Substitutions in an antibody Fv against a single-stranded DNA-binding protein

The target was a single-stranded DNA-binding protein from Actinomycetota: MAATKNAVKKSEQLEEEVDYSLNDLLLRGRVSAPATTKELPSGDKVVEFRLIVTRAEREGVDTLDIAAWSAKIRKVALTLEGDEWIEVSGSIHRRFWQSPTGVASRWQIEAAEIVRL

The starting Fv, numbered sequentially along each chain, was: VH: DVQLQESGPSLVKPSQTLSLTCSVTGDPSKIQVWSWIRKFPGNRLEYMGYVYSSGIAYYNPSLKSRISITRDTSKNQYYLDLNSVTTEDTATYYCANRDGEYWGQGTLVTVSA VL: DIVLTQSPATLSVTPGNSVSLSCRASQSVRQWLHWYQQKSHESPRLLIKYANKLESGIPSRFSGSGSGTDFTLSINSVETEDFGMYFCQQGYGTIYTFGGGTKLEIK

Backbone model:
């Protein structure tokens, strides 16, 4: 007599797992230098620049890599000048790629909105 | 030049949702961030939150999950929804650009049974 | 929450005299402090941005100073149209706050 397969206990699996993830940030700083456009092998375009943000509790600055992927945000990013003050709303992502010495990565902020100050 | 005008009900019952519209006319092309502010009886101002043209919004934590600020950029309209109102939500409600250069006239909303 | 404390709550002044209004922040807001005027039955009116930058169209008798936590709005030779409420507002945090206001009234 073959054994009947039992369903997984519903009480232990009833609730959907809640995704508590949040990746949302707001930055204010000055543009380091004019943005540059990159075209990826896929044909996708990205506009990149660096944002300089002073540290609140110690000396020095953070120089943060900003990427603009949508056409709207790329257009705004290409108009930015060095030393211009802006606000960036967006998310932070770790990018990976293959390099001659193995898998490389860097953190990059994807701008969802850019506002001049 | 830019002009703002709030519209919506002047009287709302407790537990209902307060819904207001900000209509923007003139040339708002340089303005990317829009705000809702309210003034309580007794001259206390509260910054409720703001929305970017992209739809990203930031809210005052005191309003918790009761507030929603949205927009329709094709109509140049910005919206405030405040859920589960009480008499303590009685105030004059203003829309403004976030930089504070342009303000609507304000609309008095009374929350009363 | 960044709390802004304005003092005095009420300031009585004879037109022609000068006054100073105080705004103190519970933590540094750097230069992100703005001043508004609100007269009865009117919308708020921006006077000063970033502590000390006079907004276009505002009379030069208004000026602002300070940084960090202590800020001052000064009105030289108060005029009758200057009476009303004055609020400071911080724009440093992601969530903005107003001070409780100072009522400027005729002595």
């Amino acid at each position: 007599m073959a054994a009947t397969k039992n369903a997984v206990k519903k009480s232990e699996q009833l609730e959907e797992e809640v995704d508590y993830s949040l990746n949302d940030l707001l930055l204010r700083g000055r543009v380091s230098a004019p943005a540059t456009t990159k075209e990826l092998p896929s044909g996708d375009k990205v506009v990149e620049f660096r944002l300089i943000v002073t540290r609140a509790e110690r000396e020095g600055v953070d120089t943060l890599d900003i990427a603009a992927w949508s056409a709207k945000i790329r257009k705004v990013a290409l108009t930015l000048e060095g030393d211009e003050w802006i606000e960036v709303s967006g998310s932070i992502h770790r990018r990976f790629w293959q390099s001659p010495t193995g898998v490389a990565s860097r953190w990059q902020i994807e701008a969802a909105e850019i506002v001049r100050l | 030049d830019v002009q703002l005008q709030e519209s919506g009900p002047s009287l709302v019952k407790p537990s209902q949702t307060l819904s207001l519209t900000c209509s923007v006319t003139g040339d708002p092309s340089k303005i990317q961030v829009w705000s809702w502010i309210r003034k309580f009886p007794g001259n206390r101002l509260e910054y409720m939150g703001y929305v970017y043209s992209s739809g990203i919004a930031y809210y005052n934590p005191s309003l918790k999950s009761r507030i929603s600020i949205t927009r329709d950029t094709s109509k140049n309209q910005y919206y405030l929804d405040l859920n589960s109102v009480t008499t303590e939500d009685t105030a004059t409600y203003y829309c403004a650009n976030r930089d504070g250069e342009y303000w609507g006239q304000g609309t008095l909303v009374t929350v009363s049974a | 929450d960044i709390v802004l404390t304005q003092s005095p709550a009420t300031l009585s002044v004879t037109p022609g005299n000068s006054v100073s209004l105080s705004c103190r922040a519970s933590q540094s807001v750097r230069q992100w402090l703005h001043w508004y005027q609100q007269k009865s039955h009117e919308s708020p009116r921006l006077l000063i941005k970033y502590a000390n930058k006079l907004e276009s169209g505002i009379p030069s008798r208004f000026s602002g100073s300070g940084s960090g936590t202590d800020f001052t709005l000064s009105i030289n030779s108060v005029e009758t149209e200057d009476f009303g409420m004055y609020f400071c507002q911080q724009g440093y945090g992601t969530i903005y706050t107003f001070g409780g206001g100072t009522k400027l009234e005729i002595k």

All structures and outcomes described here were predicted by computation, and none was measured in an experiment.

Round 1. Heavy Arg98Lys in CDR-H3 was paired with light Arg30Leu in CDR-L1. Heavy Arg98 formed a salt bridge with target Glu87 while lying near the like charge of target Arg28, and light Arg30 hydrogen-bonded to target Thr54. The pair ranked worse than the starting design, which remained the template. The variant could not be placed reliably on the target, so the cost could have come from either position.

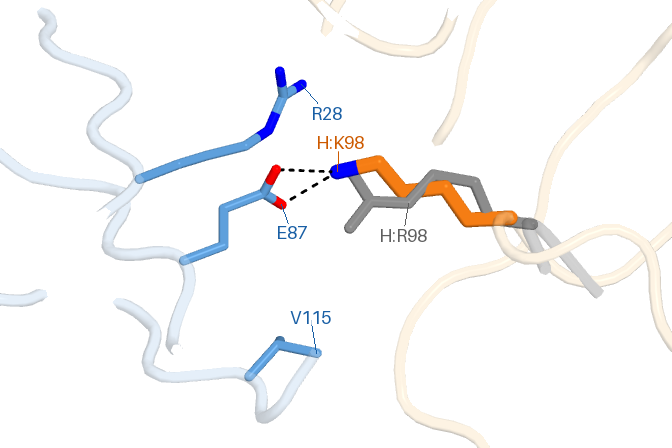
Heavy Arg98Lys with target Arg28, Glu87 and Val115, showing the old side chain in gray, the new one in orange and the target residues in blue. Dashes in these pictures mark polar contacts in a single prediction; the discussion ignores those that don't recur across predictions.

Round 2. Light Tyr92Lys changed a CDR-L3 residue whose backbone hydrogen-bonded to target Arg28. The substitution was predicted to be harmful, and no dependable arrangement of the complex emerged. A backbone bond can in principle survive a new side chain, so the trouble may have been the lost ring or a positive charge brought near that arginine.

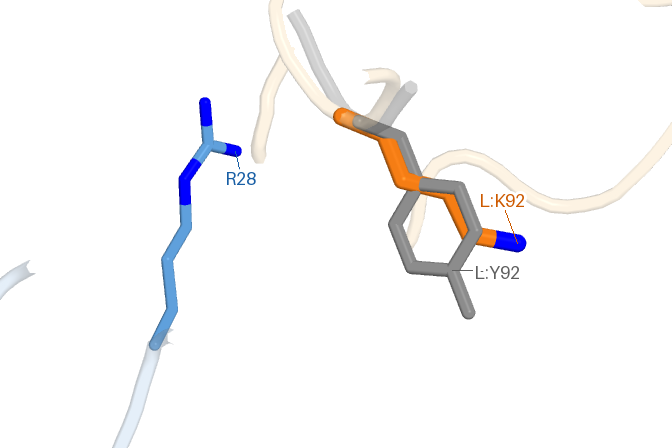
Light Tyr92Lys beside target Arg28.

Round 3. Heavy Gln32Tyr, Ile56Ser and Tyr58His came together with light Arg30Thr. In the template, heavy Gln32 rested against target Val115, heavy Ile56 lay on target Ala112, heavy Tyr58 hydrogen-bonded to target Asp24 and Ser89, and light Arg30 bonded to target Thr54. The combination scored below the template. Its position on the target was uncertain, and no single substitution could be blamed.

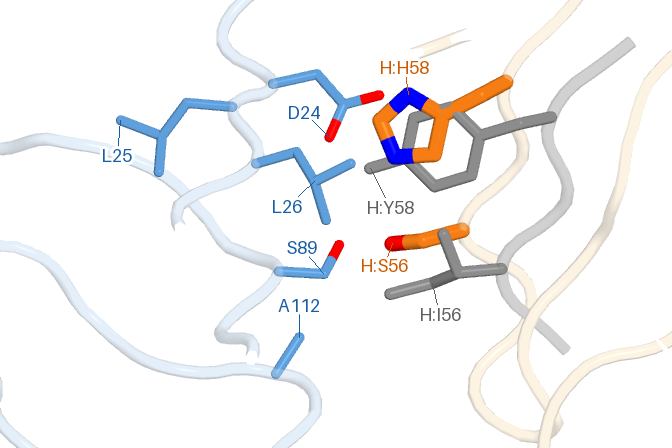
Heavy Tyr58His and Ile56Ser with target Asp24, Leu25, Leu26, Ser89 and Ala112.

Round 4. Heavy Ser53Asn altered a CDR-H2 residue that only grazed target Glu113. The ranking was essentially unchanged, and the template was kept. The asparagine found no lasting partner on the target, which suggested that exchanging one neutral polar group for another mattered little here.

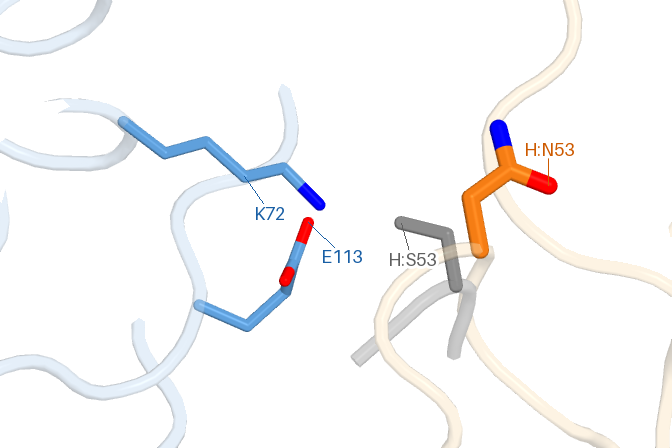
Heavy Ser53Asn near target Lys72 and Glu113.

Round 5. Heavy Tyr58Arg replaced the CDR-H2 tyrosine that hydrogen-bonded to target Asp24 and Ser89. This design ranked better and became the template. The arginine kept a bond to target Ser89, formed a salt bridge with Asp24, bonded to the backbone of Leu25 and lay against Leu26. Elsewhere, heavy Gln32 gained a bond to the backbone of target Arg116, while light Tyr96 lost its bond to target Arg28. A long cationic side chain probably suited this site because it could pair with the acid and reach the neighboring backbone at once.

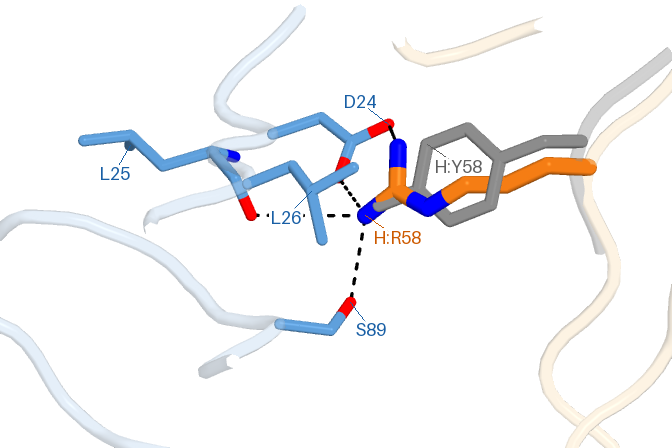
Heavy Tyr58Arg with target Asp24, Leu25, Leu26 and Ser89.

Round 6. Heavy Ser53Thr was combined with the reversion heavy Arg58Tyr. In the current template, the serine hydrogen-bonded to target Lys72, and the arginine engaged target Asp24, Leu25, Leu26 and Ser89. Together the substitutions were expected to hurt. The threonine merely brushed target Lys72 and Glu113, and the tyrosine returned to neutral hydrogen bonds with target Asp24 and Ser89. Given round 5, the lost salt bridge was a likely cause, although the threonine may have contributed.

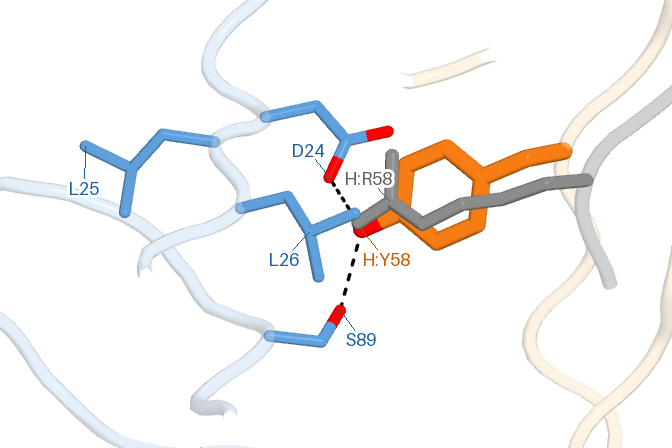
Heavy Arg58Tyr with target Asp24, Leu25, Leu26 and Ser89.

Round 7. Heavy Ser53Glu and Ile56Lys put two charges into CDR-H2, where the serine had bonded to target Lys72 and the isoleucine had leaned on target Ala112. The variant scored above the template, and both substitutions were carried forward. Heavy Glu53 made a salt bridge with target Lys72, and heavy Lys56 made one with target Asp24. Charge complementarity plausibly explained the gain, though this round could not divide the credit.

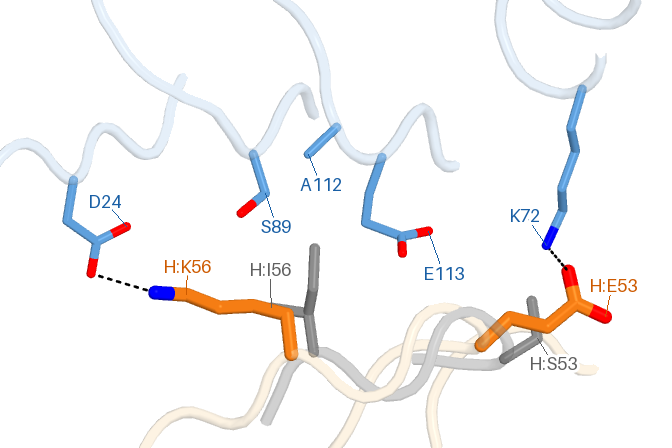
Heavy Ile56Lys and Ser53Glu among target Asp24, Lys72, Ser89, Ala112 and Glu113.

Round 8. Heavy Ser54Ala removed a hydroxyl from a CDR-H2 residue that bonded to target Glu113 through both side chain and backbone. It was predicted to be helpful and joined the template. The alanine kept the backbone bond, and the backbones of heavy Gly55 and Lys56 now bonded to the same glutamate. Heavy Gln32 settled against target Arg116 but lost a bond to the backbone of target Ile114, and light Arg30 lost one to the backbone of target Thr54. Without the hydroxyl, the loop seemed better able to cradle the glutamate with its main chain.

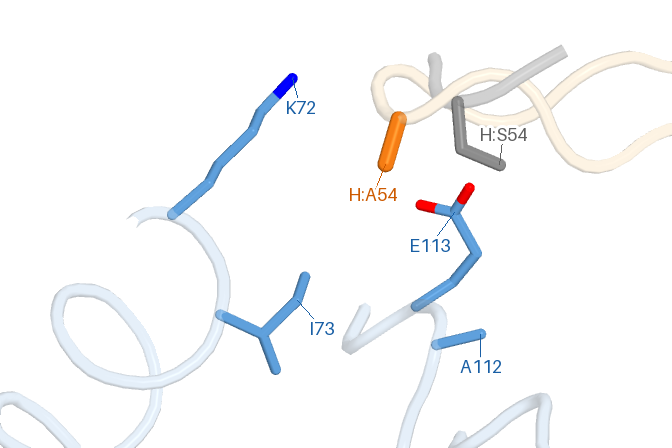
Heavy Ser54Ala with target Lys72, Ile73, Ala112 and Glu113.

Round 9. Heavy Gln32Lys in CDR-H1 accompanied light Thr94Ile in CDR-L3. The glutamine lay against target Val115 and Arg116 and bonded to the latter's backbone, while the threonine touched target Leu26. The result ranked worse. The isoleucine still met that leucine, but the lysine had no consistent contact with the target. This pointed to loss of the glutamine's contacts, perhaps aggravated by a positive charge near target Arg116, although neither substitution was tested alone.

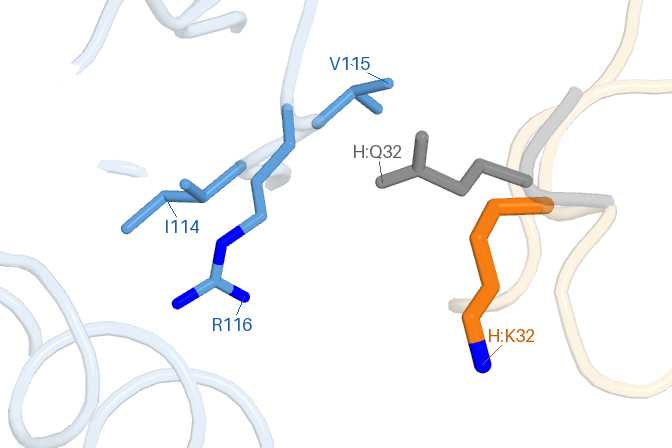
Heavy Gln32Lys near target Ile114, Val115 and Arg116.

Round 10. Heavy Arg98Ile was made with light Tyr96Phe in CDR-L3. The arginine was salt-bridged to target Glu87, whereas the tyrosine by now only skimmed target Arg28. This variant scored far below the template and yielded no trustworthy binding geometry. Isoleucine cannot pair with a carboxylate, so the missing salt bridge was a reasonable suspect, though this round alone could not separate the two changes.

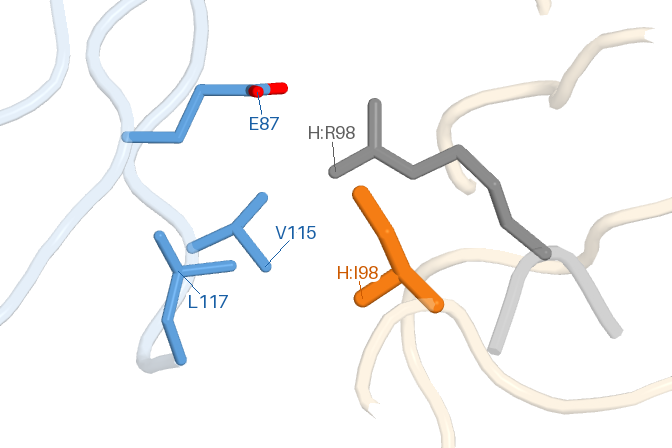
Heavy Arg98Ile with target Glu87, Val115 and Leu117.

Round 11. Heavy Tyr52Phe took the hydroxyl off a CDR-H2 tyrosine that hydrogen-bonded to target Glu87 and sat against Glu87, Ser89, Glu113 and Val115. The change was predicted to be very harmful. The phenylalanine still covered target Ser89, Glu113 and Val115 but lost Glu87, and a new bond from heavy Lys56 to target Ser89 did not compensate. Since only the hydroxyl had been removed, its bond to the glutamate appeared to be a central anchor.

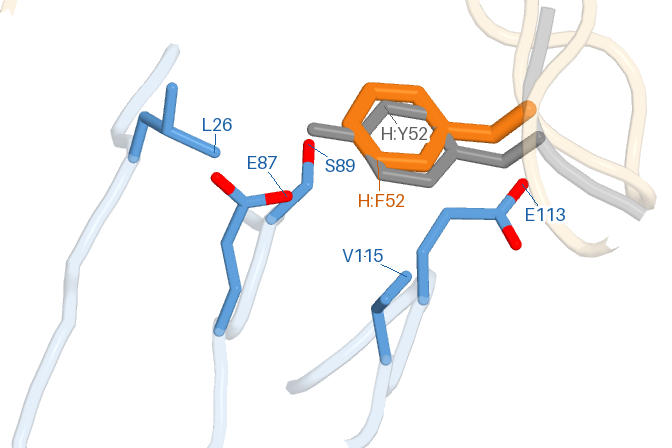
Heavy Tyr52Phe among target Leu26, Glu87, Ser89, Glu113 and Val115.

Round 12. Light Tyr96Phe was tried alone, at the tyrosine in glancing contact with target Arg28. It was predicted to be harmless but brought no gain, so the template stood. The phenylalanine made the same faint contact. This hydroxyl was apparently dispensable, which implicated heavy Arg98Ile in the large loss of round 10.

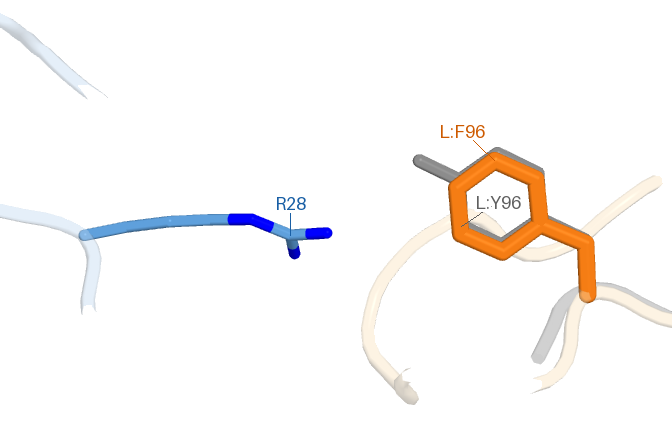
Light Tyr96Phe beside target Arg28.

Round 13. Light Thr94Ser trimmed a methyl group from the residue resting on target Leu26. The variant ranked about level with the template and was not adopted. The serine scarcely reached the leucine, suggesting that this small nonpolar contact contributed little.

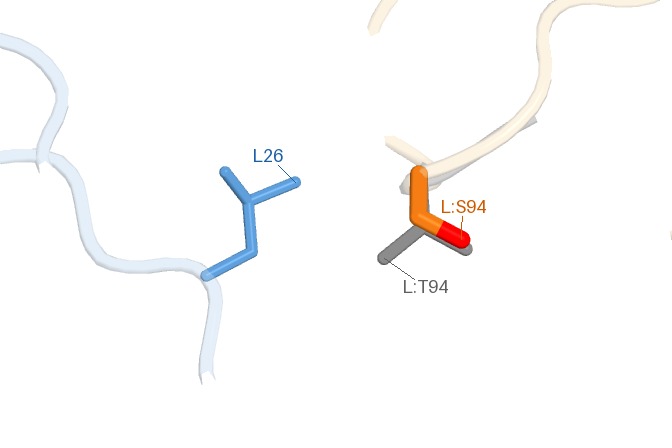
Light Thr94Ser beside target Leu26.

Round 14. Heavy Tyr52Leu was paired with light Gly91Asp in CDR-L3. The tyrosine bonded to target Glu87 and covered the neighboring strand residues, and the glycine's backbone bonded to target Arg28. The pair ranked far worse, and the complex could not be modelled with confidence. Leucine lacked the hydroxyl that mattered in round 11, which may have been enough to explain the loss. The aspartate's own effect remained unknown.

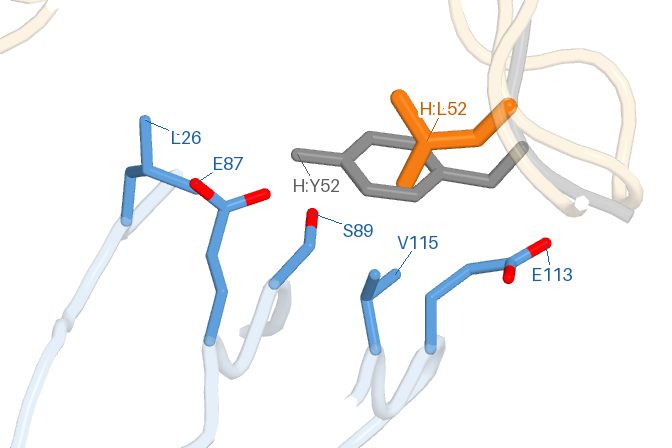
Heavy Tyr52Leu among target Leu26, Glu87, Ser89, Glu113 and Val115.

Round 15. Heavy Ala54Ser and Arg58Tyr restored two starting residues. The alanine's backbone bonded to target Glu113, and the arginine held target Asp24, Ser89 and the Leu25 backbone. The double reversion was expected to hurt severely. The serine regained its side-chain bond to the glutamate, the tyrosine replaced the salt bridge with a hydrogen bond, and heavy Gln32 lost its hold on target Arg116. The size of the drop was consistent with undoing the gains of both rounds 5 and 8.

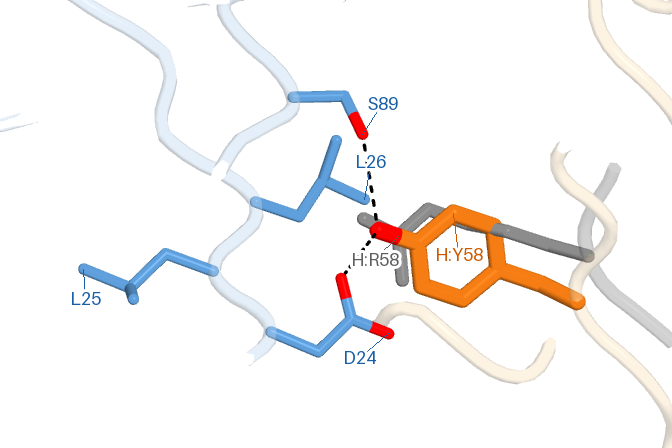
Heavy Arg58Tyr near target Asp24, Leu25, Leu26 and Ser89.

Round 16. Heavy Lys56Ile reverted the lysine that was salt-bridged to target Asp24 and met target Glu113 through packing and a backbone bond. It scored below the template. The isoleucine kept the backbone bond and lay against target Ala112 and Glu113, but the salt bridge was gone. Nonpolar contact seemed a poor exchange for a polar interaction between these two acids.

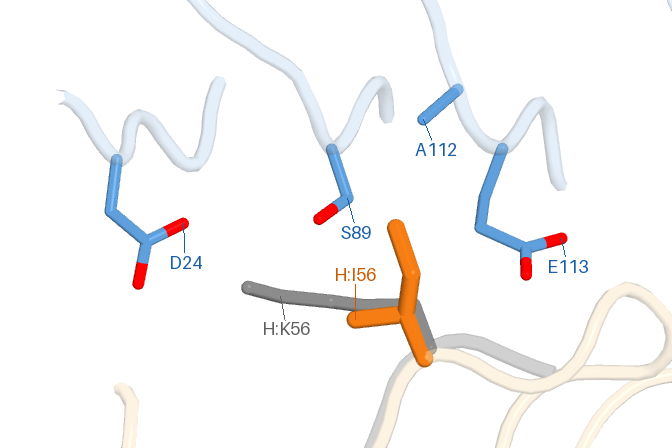
Heavy Lys56Ile with target Asp24, Ser89, Ala112 and Glu113.

Round 17. Heavy Lys56Thr came with light Thr94Ser, Ile95Thr and Tyr96Phe. The lysine engaged target Asp24 and Glu113, light Thr94 touched target Leu26, light Ile95 had no regular target partner, and light Tyr96 grazed target Arg28. The set ranked better and became the template. Heavy Thr56 gave up the salt bridge but added a side-chain hydrogen bond to target Glu113, while the three light residues made little or no contact. That new bond was a plausible source of the gain, since light Thr94Ser and Tyr96Phe had each been neutral, but light Ile95Thr or a combined effect could not be excluded.

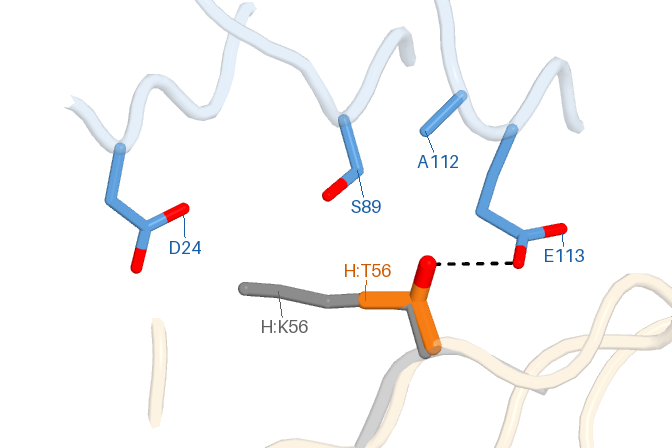
Heavy Lys56Thr with target Asp24, Ser89, Ala112 and Glu113.

Round 18. Heavy Ala54Ser, Thr56Arg and Arg58Tyr were combined with light Thr95Ser. Heavy Ala54 and Thr56 bonded to target Glu113, heavy Arg58 engaged target Asp24, Leu25, Leu26 and Ser89, and light Thr95 had no stable contact. The variant scored far below the template. Heavy Arg56 left the glutamate, took over the salt bridge to target Asp24 and bonded to target Ser89 and the Gly90 backbone. The serine and tyrosine bonded as in round 15, and these two reversions probably accounted for much of the loss despite the new contacts.

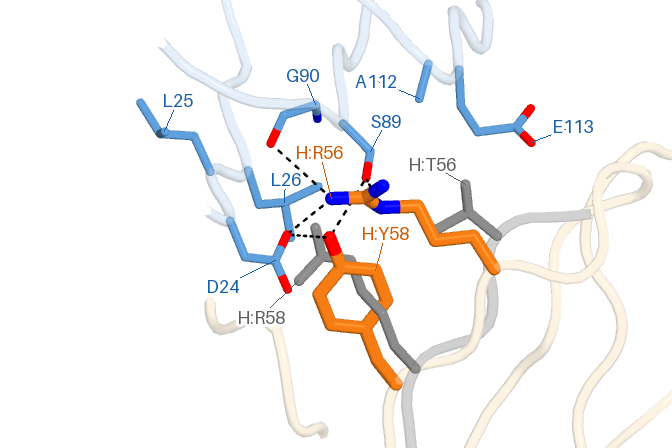
Heavy Thr56Arg and Arg58Tyr among target Asp24, Leu25, Leu26, Ser89, Gly90, Ala112 and Glu113.

The best design overall was the template from round 17: VH: DVQLQESGPSLVKPSQTLSLTCSVTGDPSKIQVWSWIRKFPGNRLEYMGYVYEAGTARYNPSLKSRISITRDTSKNQYYLDLNSVTTEDTATYYCANRDGEYWGQGTLVTVSA VL: DIVLTQSPATLSVTPGNSVSLSCRASQSVRQWLHWYQQKSHESPRLLIKYANKLESGIPSRFSGSGSGTDFTLSINSVETEDFGMYFCQQGYGSTFTFGGGTKLEIK

It carried heavy Ser53Glu, Ser54Ala, Ile56Thr and Tyr58Arg, with light Thr94Ser, Ile95Thr and Tyr96Phe. It ranked far better than the starting design, and its interface was predicted with moderate confidence.

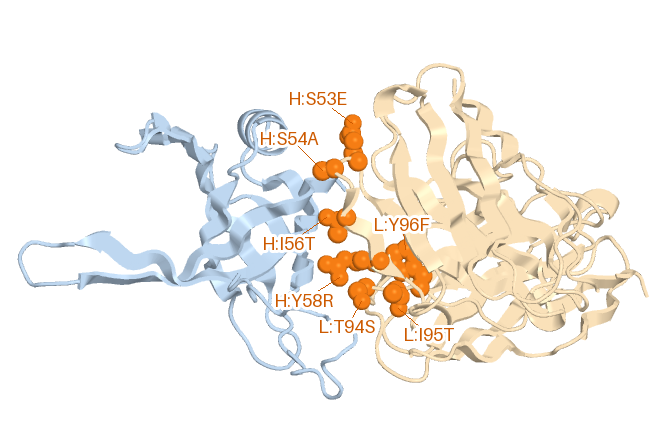
The whole final complex, with the target in pale blue, the binder in pale orange and the side chains that differ from the start as orange spheres.

Against this target, the predictions favored a binder that satisfied three acidic residues. Target Glu87 was best served by the hydroxyl of heavy Tyr52, apparently together with the charge of heavy Arg98. Target Asp24 favored arginine over tyrosine at heavy 58. Target Glu113 favored backbone bonds from CDR-H2, with alanine at heavy 54 and a side chain at heavy 56 able to bond to a nearby acid: threonine was in the best design, and lysine ranked above isoleucine.

Around this core, the best design kept heavy Gln32 against target Val115 and Arg116, and met target Arg28 with the ring of light Trp32 and the backbones of light Gly91 and Tyr92. Heavy Glu53 still touched target Lys72 but no longer formed a salt bridge, so the need for its charge was unproven. Light 94 and 96 tolerated conservative changes.

The predictions argued most clearly against removing the hydroxyl of heavy Tyr52 or restoring heavy Ser54 and Tyr58. They also disfavored lysine at light 92 and, on evidence from combined substitutions, lysine at heavy 32 or replacement of heavy Arg98.